# Tuning a minibinder against an rRNA adenine dimethyltransferase

The starting design is a 75-residue minibinder that lays its first and third helices against a largely helical patch of its target, an rRNA adenine dimethyltransferase family protein from Bacilli.

Target sequence: MMQKEVGDRLAAKPGTKEYGSLSIAIQYYTEVETVMAVPRTVFVPQPNVDSAIIRLLKRPKPVVEVTDETFFFEVVRASFAQRRKTLMNNLSNNLNGFPKDKELLDRILTEVGIDPKRRGETLSIEEFATLSNALVLHKLS

Starting binder: DIPTSFVENEEELLKVIIETIIEGLEKGEKSAPIIVRAPSKEALEKIIKSKIFRTFVKEVKEEDKNTIIITIDIN

Computed backbone of the complex, before any changes:
């Protein structure tokens, strides 16, 4: 059992405010399920926040296959650098280990079917994996 | 006042890291240290080389041959 807000971050889905790099890292290795919400009113003394029961199961293999895990998580980190900015802006400005070449980024995003004007928070783990596997072919060192 | 965890393998490492992240998030922390003790030097070496370690561990400091102090990024 944990605070509901914490459980929501662990279990977050793409397109929600709770979704981020931590959500992706946890879900990459574990299956995360919210079993139930527990209202604060069932406790004595009553806490300031609601709770949740979360089921976490280690996956036998990561949920997606990636060529370079370090680069995959760097792509994720860079994509969330400024949540209100587009994926293209975040990657071109913040992605370490990749050429500073907006035309190359735009071509790769288009090739994998990801609109460069989307925000990083809308991408599924599968979309991040597809993207990183295409980008890694051009990474620097 | 750094918590100590006995870790034999990668699966146990993941459990300890997740528990540390949950506790740190509830306390509003941005990072958290853990002392990790393994049953042998060989077990510790396997843990350090694991993908879980590379994914979650921000900093590592050797304490002795069976023991390291790691820092987990909670952001």
């Amino acid at each position: 059992m944990m605070q509901k807000e914490v459980g929501d971050r662990l279990a977050a889905k793409p397109g929600t405010k709770e979704y981020g790099s931590l959500s992706i890292a946890i879900q990459y290795y574990t299956e995360v399920e919210t079993v139930m919400a527990v209202p604060r009113t069932v406790f004595v003394p009553q806490p300031n926040v609601d709770s949740a029961i979360i089921r976490l199961l280690k996956r036998p293999k990561p949920v997606v296959e990636v060529t370079d895990e370090t680069f995959f998580f760097e792509v994720v980190r860079a994509s969330f650098a400024q949540r209100r900015k587009t994926l293209m802006n975040n990657l071109s400005n913040n992605l370490n280990g990749f050429p500073k070449d907006k035309e190359l980024l735009d071509r790769i995003l288009t090739e994998v079917g990801i609109d460069p004007k989307r925000r990083g928070e809308t991408l599924s783990i599968e979309e991040f994996a597809t993207l990183s596997n295409a980008l890694v072919l051009h990474k620097l060192s | 006042d750094i918590p100590t965890s006995f870790v034999e393998n990668e699966e146990e490492l993941l459990k300890v890291i997740i528990e540390t992240i949950i506790e740190g998030l509830e306390k509003g922390e941005k990072s958290a240290p853990i002392i990790v003790r393994a049953p042998s030097k060989e077990a510790l070496e396997k843990i350090i080389k694991s993908k879980i370690f590379r994914t979650f561990v921000k900093e590592v400091k050797e304490e002795d041959k069976n023991t390291i102090i790691i820092t987990i990024d909670i952001n």

Binder helix 1 runs from target K58 and T30, past L22, to M2, Q3 and V6. Helix 3 gathers around target Y29 and reaches E69 and F73. Each round tries one swap in the working design, the best binder so far. The structures and binding effects are a prediction model's plausible guesses, and none is measured.

## T55V

What happens when binder T55, in helix 3, trades its hydroxyl for a methyl group? T55V is predicted to bind worse than the start. Valine still rests against target Y29 and F73 but cannot make threonine's hydrogen bond to Y29. The two side chains are similar in shape, so that bond is the likely loss.

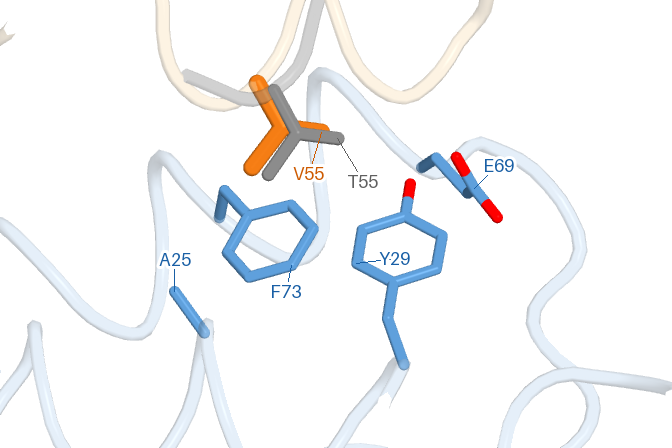
T55V beside target A25, Y29, E69 and F73, with the old side chain gray, the new one orange and target residues blue. Here and below, any dashes link polar atoms that lie close in one sampled model; the text goes by what most predictions agree on, which may be fewer bonds.

## E11Y

Does tyrosine suit position 11 in helix 1? E11Y scores below the working design. Either residue lies against target K58, and the backbone of binder K51 even gains a hydrogen bond to target Y29. The contacts leave the drop unexplained, though the ring may be too bulky here.

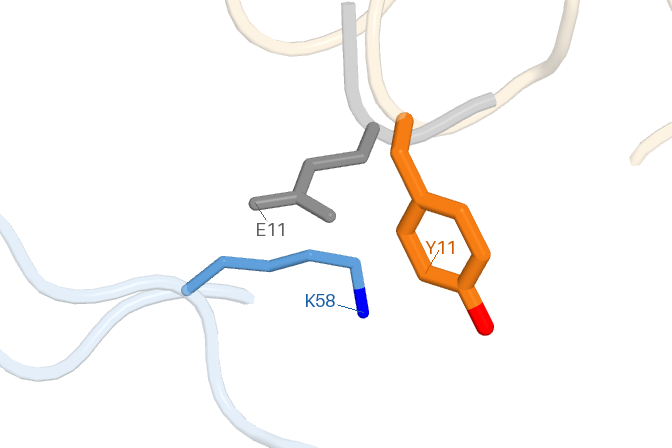
E11Y with target K58.

## I18T

How does helix 1 take a smaller, polar residue at 18? I18T scores about the same and is not kept. Isoleucine only grazes target I26, T30 and L56, and threonine still brushes I26 and L56, so little seems to be at stake.

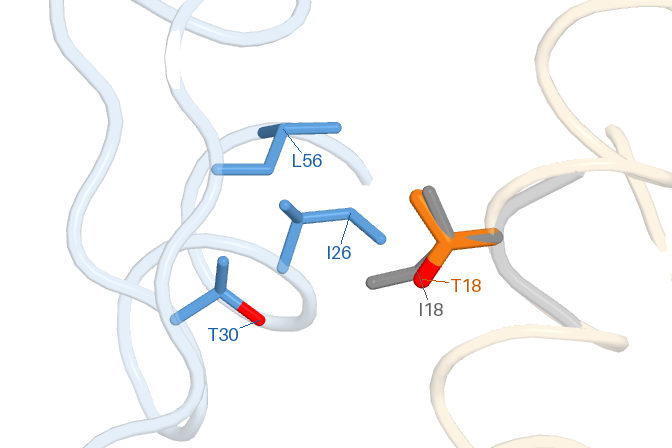
I18T near target I26, T30 and L56.

## R54K

Does it matter which positive residue sits at 54 in helix 3? R54K leaves predicted binding essentially unchanged, and arginine stays. It has only a glancing contact with target T70, so lysine, with no lasting contact, probably gives up little.

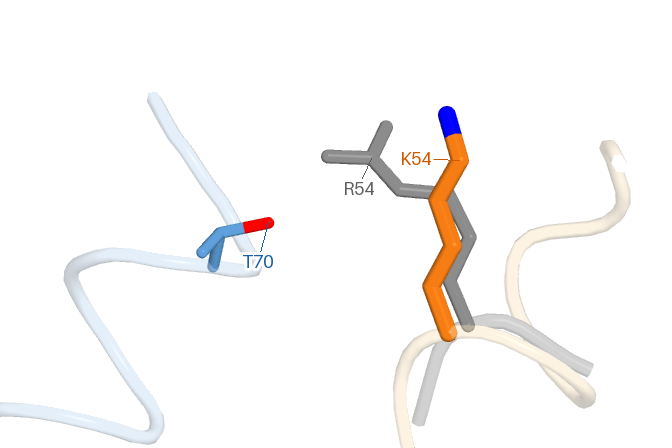
R54K with target T70.

## I21F

What does an aromatic ring do at 21 in helix 1? I21F is predicted to bind far more weakly. Both side chains meet target L22, so no lost partner accounts for it. Plausibly the space is too tight for a large, rigid ring.

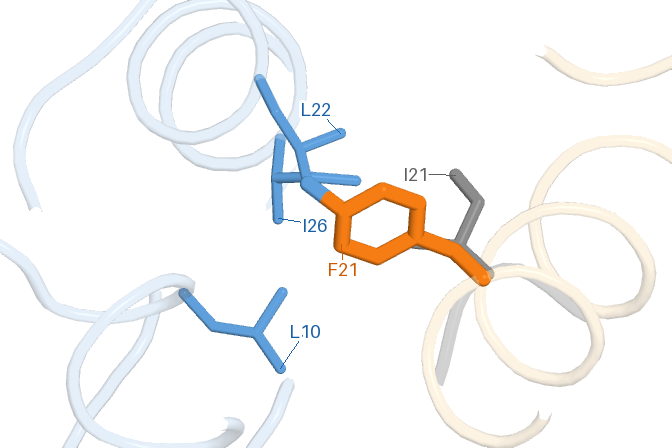
I21F among target L10, L22 and I26.

## I74L

And if the branch of a side chain moves, in the loop at the binder's tail? I74L outperforms the start in silico and becomes the working design. Isoleucine skims target R9 and L22, whereas leucine's backbone hydrogen-bonds to R9. The backbones of binder N75 and E26 also gain bonds, to target R9 and Q3 respectively. This suggests that leucine helps by letting the main chain settle differently.

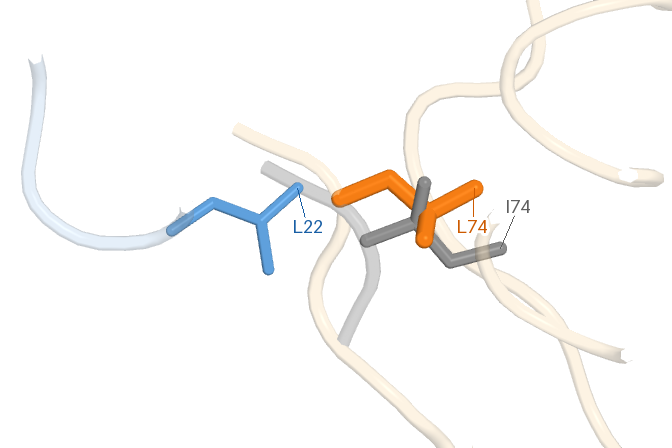
I74L near target L22.

## L25F

How does phenylalanine fare at 25 in helix 1? By the model, L25F is less likely to bind. The ring keeps leucine's partners, target V6, R9 and L22, and binder F56 now reaches L22 too. However, binder E26 loses touch with target M2, and the new backbone bonds of binder E26 and N75 vanish. The added bulk may push its neighbours out of place.

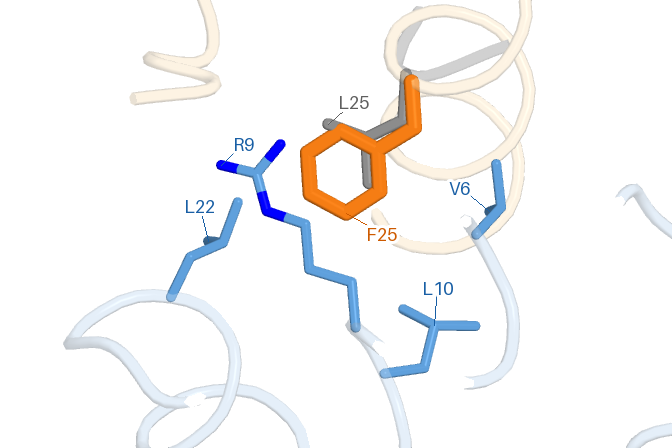
L25F among target V6, R9, L10 and L22.

## I52G

What follows from removing the side chain at 52 in helix 3? I52G underperforms in silico. Isoleucine sits against target Y29, while glycine scarcely reaches Y29 or E69, and binder L25 also slips off target R9. Lost cover for the tyrosine ring is a likely cost, and glycine may loosen the helix as well.

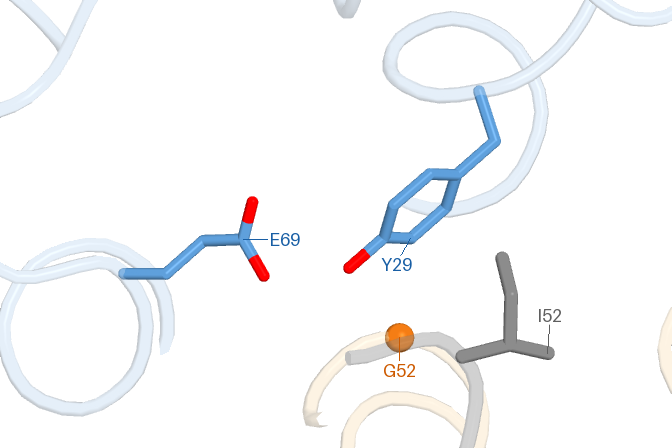
I52G beside target Y29 and E69.

## E26D

Does the length of the acid at 26 in helix 1 matter? E26D is predicted to bind worse. Aspartate preserves the charge and the hydrogen bonds with target Q3, but where glutamate nestles against M2, Q3 and V6, it fits closely only with M2. Binder L25 loses target R9 too. Glutamate's extra reach appears useful.

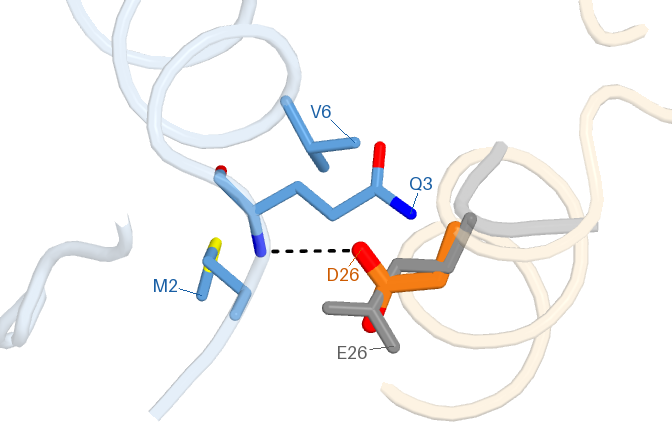
E26D with target M2, Q3 and V6.

## K51S

What if a long lysine in helix 3 becomes a short serine? K51S is predicted to bind more tightly, and it joins I74L in the working design. Lysine simply leans on target E69. Serine hydrogen-bonds to both E69 and Y29, and its backbone bonds to Y29 as well. Binder R54 now forms a salt bridge with target E69, and binder L14 regains contact with target T30. The small hydroxyl group seems to allow a better polar network.

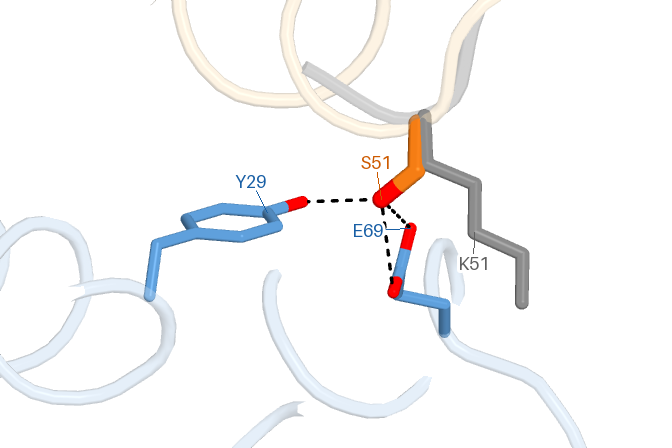
K51S beside target Y29 and E69.

## I21V

How does position 21 respond to a smaller side chain? I21V scores level with the working design and is not adopted. Valine meets target L22 just as isoleucine does. Together with I21F, this suggests a site that tolerates trimming much better than enlargement.

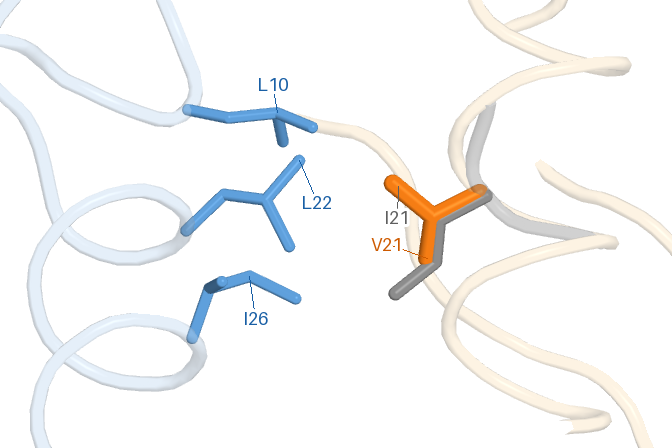
I21V among target L10, L22 and I26.

## I52F

What does a ring bring to position 52? I52F makes no real difference to predicted binding, so isoleucine remains. Phenylalanine keeps target Y29 and adds K58, and binder S51 settles against Y29, but binder L14 loses target Y29 and T30. The gains and losses may cancel.

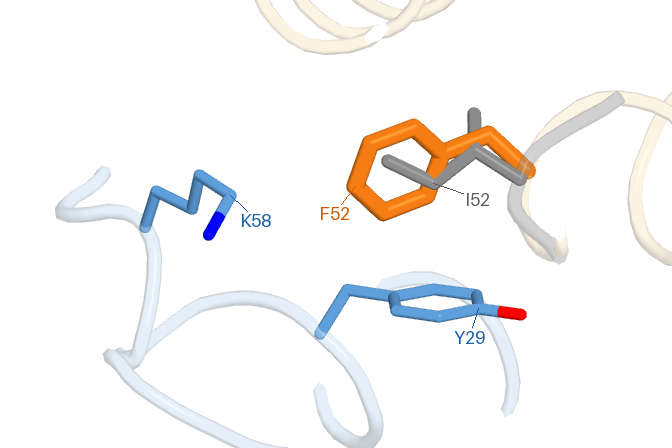
I52F with target Y29 and K58.

## S51R

How does arginine compare with serine at 51? S51R performs about equally in silico, and serine stays. Arginine exchanges the hydrogen bonds to target Y29 and E69 for a salt bridge with E69 and contact with P62, while binder L14 loses target T30. Small size is thus apparently not essential: what both residues offer, and lysine does not here, is a direct polar bond to E69.

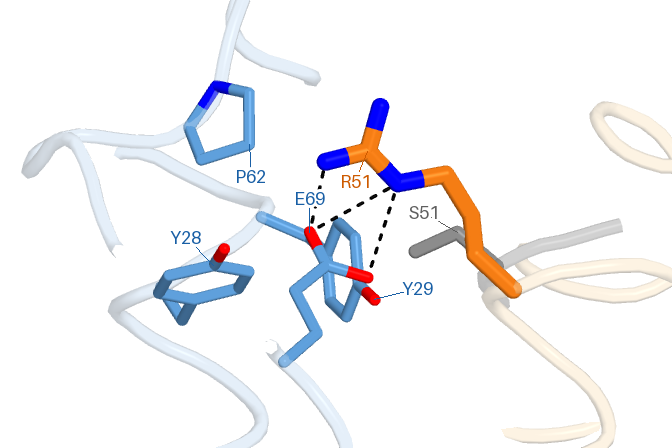
S51R near target Y28, Y29, P62 and E69.

## E26V

Does a short hydrophobic residue suit position 26? E26V scores below the working design. Valine touches target Q3 but gives up M2, V6 and the hydrogen bond to Q3's backbone. A new contact between binder I21 and target I26 apparently cannot compensate.

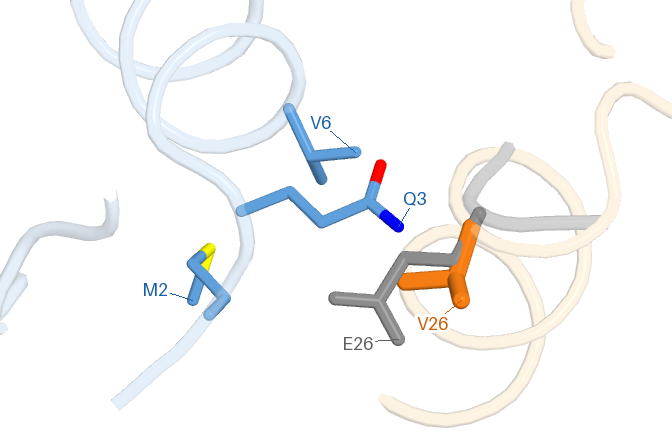
E26V with target M2, Q3 and V6.

## T55Y

What if the hydroxyl at 55 sits on a much larger side chain? T55Y is far less likely to bind, by the model. Tyrosine keeps target F73, lies against E69 and T70 and hydrogen-bonds to their backbones, but it leaves Y29. Binder S51 loses its backbone bond to Y29, and binder R54 trades its E69 salt bridge for a hydrogen bond to T70. The new contacts seem a poor exchange for the network around Y29.

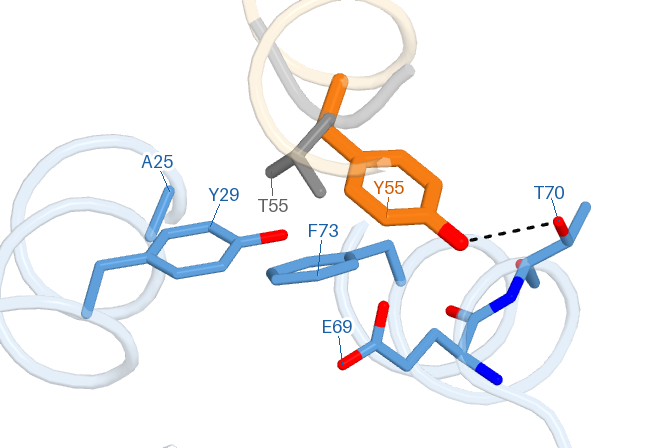
T55Y among target A25, Y29, E69, T70 and F73.

## E8K

What comes of reversing a charge in the loop before helix 1? E8K scores much the same and is left behind. Neither residue holds a contact with the target, which probably explains the indifference, although binder L14 does lose target T30.

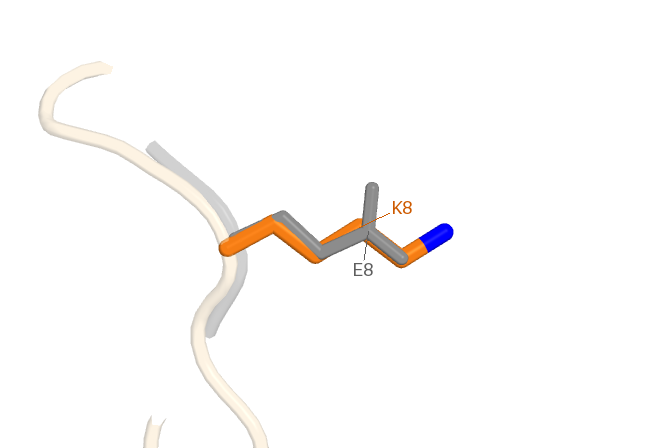
E8K, with no target residue close enough to draw.

## F56N

Can a polar amide stand in for the ring at 56 in helix 3? F56N is predicted to bind far worse. Phenylalanine covers target A25, I26 and Y29, whereas asparagine only brushes L22 and A25. Binder T55 loses its hydrogen bond to Y29, R54 its salt bridge, and L14 its contact with target T30. Binder S51 moves against target E69 and the backbone of binder I52 bonds to Y29, but these seem unable to replace a hydrophobic anchor.

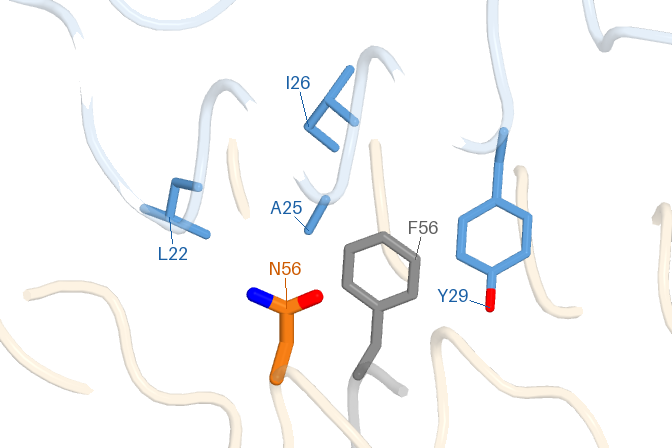
F56N among target L22, A25, I26 and Y29.

## E26L

How does leucine, closer to glutamate in length than valine is, do at 26? E26L scores far below the working design. It reaches target Q3 and V6 but loses M2 and the hydrogen bond to Q3's backbone, while binder I21 again picks up target I26. Those losses probably hurt, but the contacts do not explain why leucine fares worse than valine.

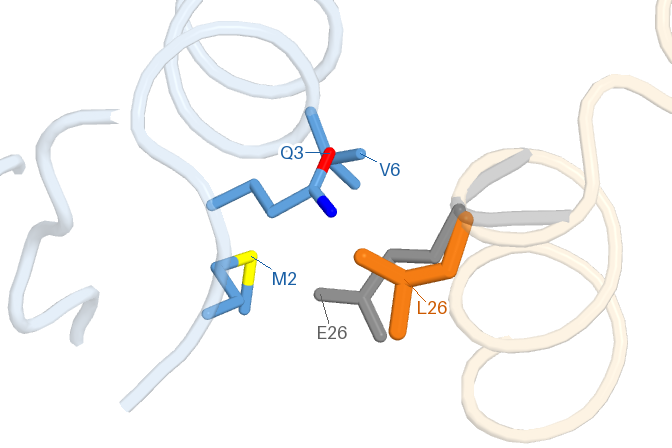
E26L with target M2, Q3 and V6.

## E11Q

Does position 11 need its negative charge? E11Q is predicted to bind about as well, and glutamate is retained. Glutamine keeps the contact with target K58, so charge seems to matter little, and tyrosine's earlier cost more likely comes from its size or shape.

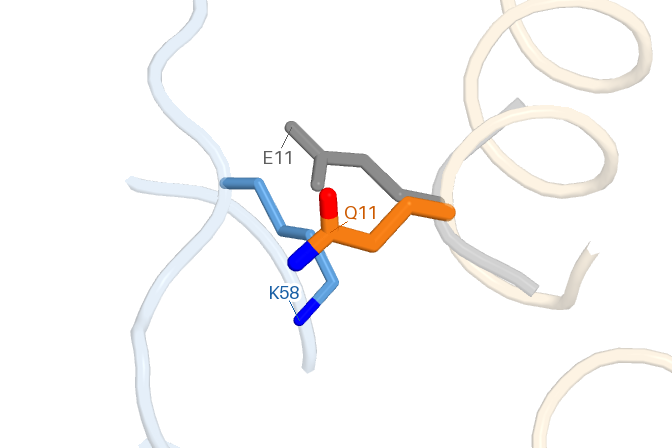
E11Q with target K58.

## The resulting design

The best design carries I74L+K51S. It scores far above the start, and its interface is predicted with confidence.

Final binder: DIPTSFVENEEELLKVIIETIIEGLEKGEKSAPIIVRAPSKEALEKIIKSSIFRTFVKEVKEEDKNTIIITIDLN

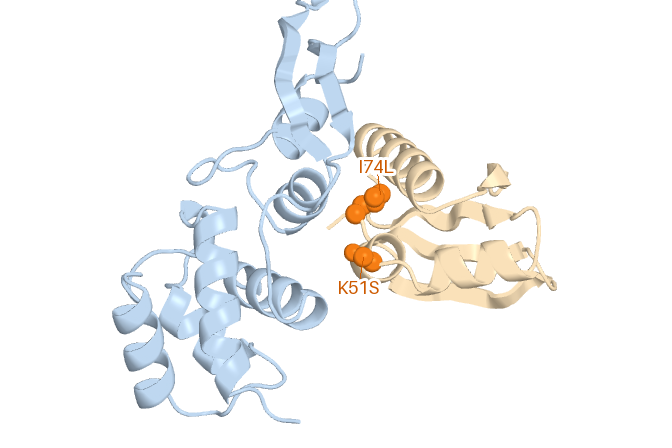
The whole final complex, with the target pale blue, the binder pale orange and the side chains changed by I74L+K51S as orange spheres.

## What this target wants

In binder helix 3, the predictions favor surrounding target Y29 with both hydrophobic cover and hydrogen bonds. That means phenylalanine at 56, a sizeable hydrophobic residue at 52 and threonine's compact hydroxyl at 55. Position 51 does best with a direct bond to target E69, from serine or arginine.

In helix 1, they favor modest aliphatic residues against target L22: isoleucine or valine at 21 and leucine at 25. Glutamate at 26 is the only residue tried that both spans target M2, Q3 and V6 and bonds to Q3's backbone. In the tail, leucine at 74 is preferred, apparently for bringing the backbone to target R9.

Binder positions 8, 11, 18 and 54 each tolerate a swap, although 54 is tried only before its salt bridge forms. The predictions argue against aromatic rings at 11, 21, 25 and 55, against stripping hydrophobic bulk from 52 or 56, against removing the hydroxyl at 55, and against a shorter or nonpolar residue at 26.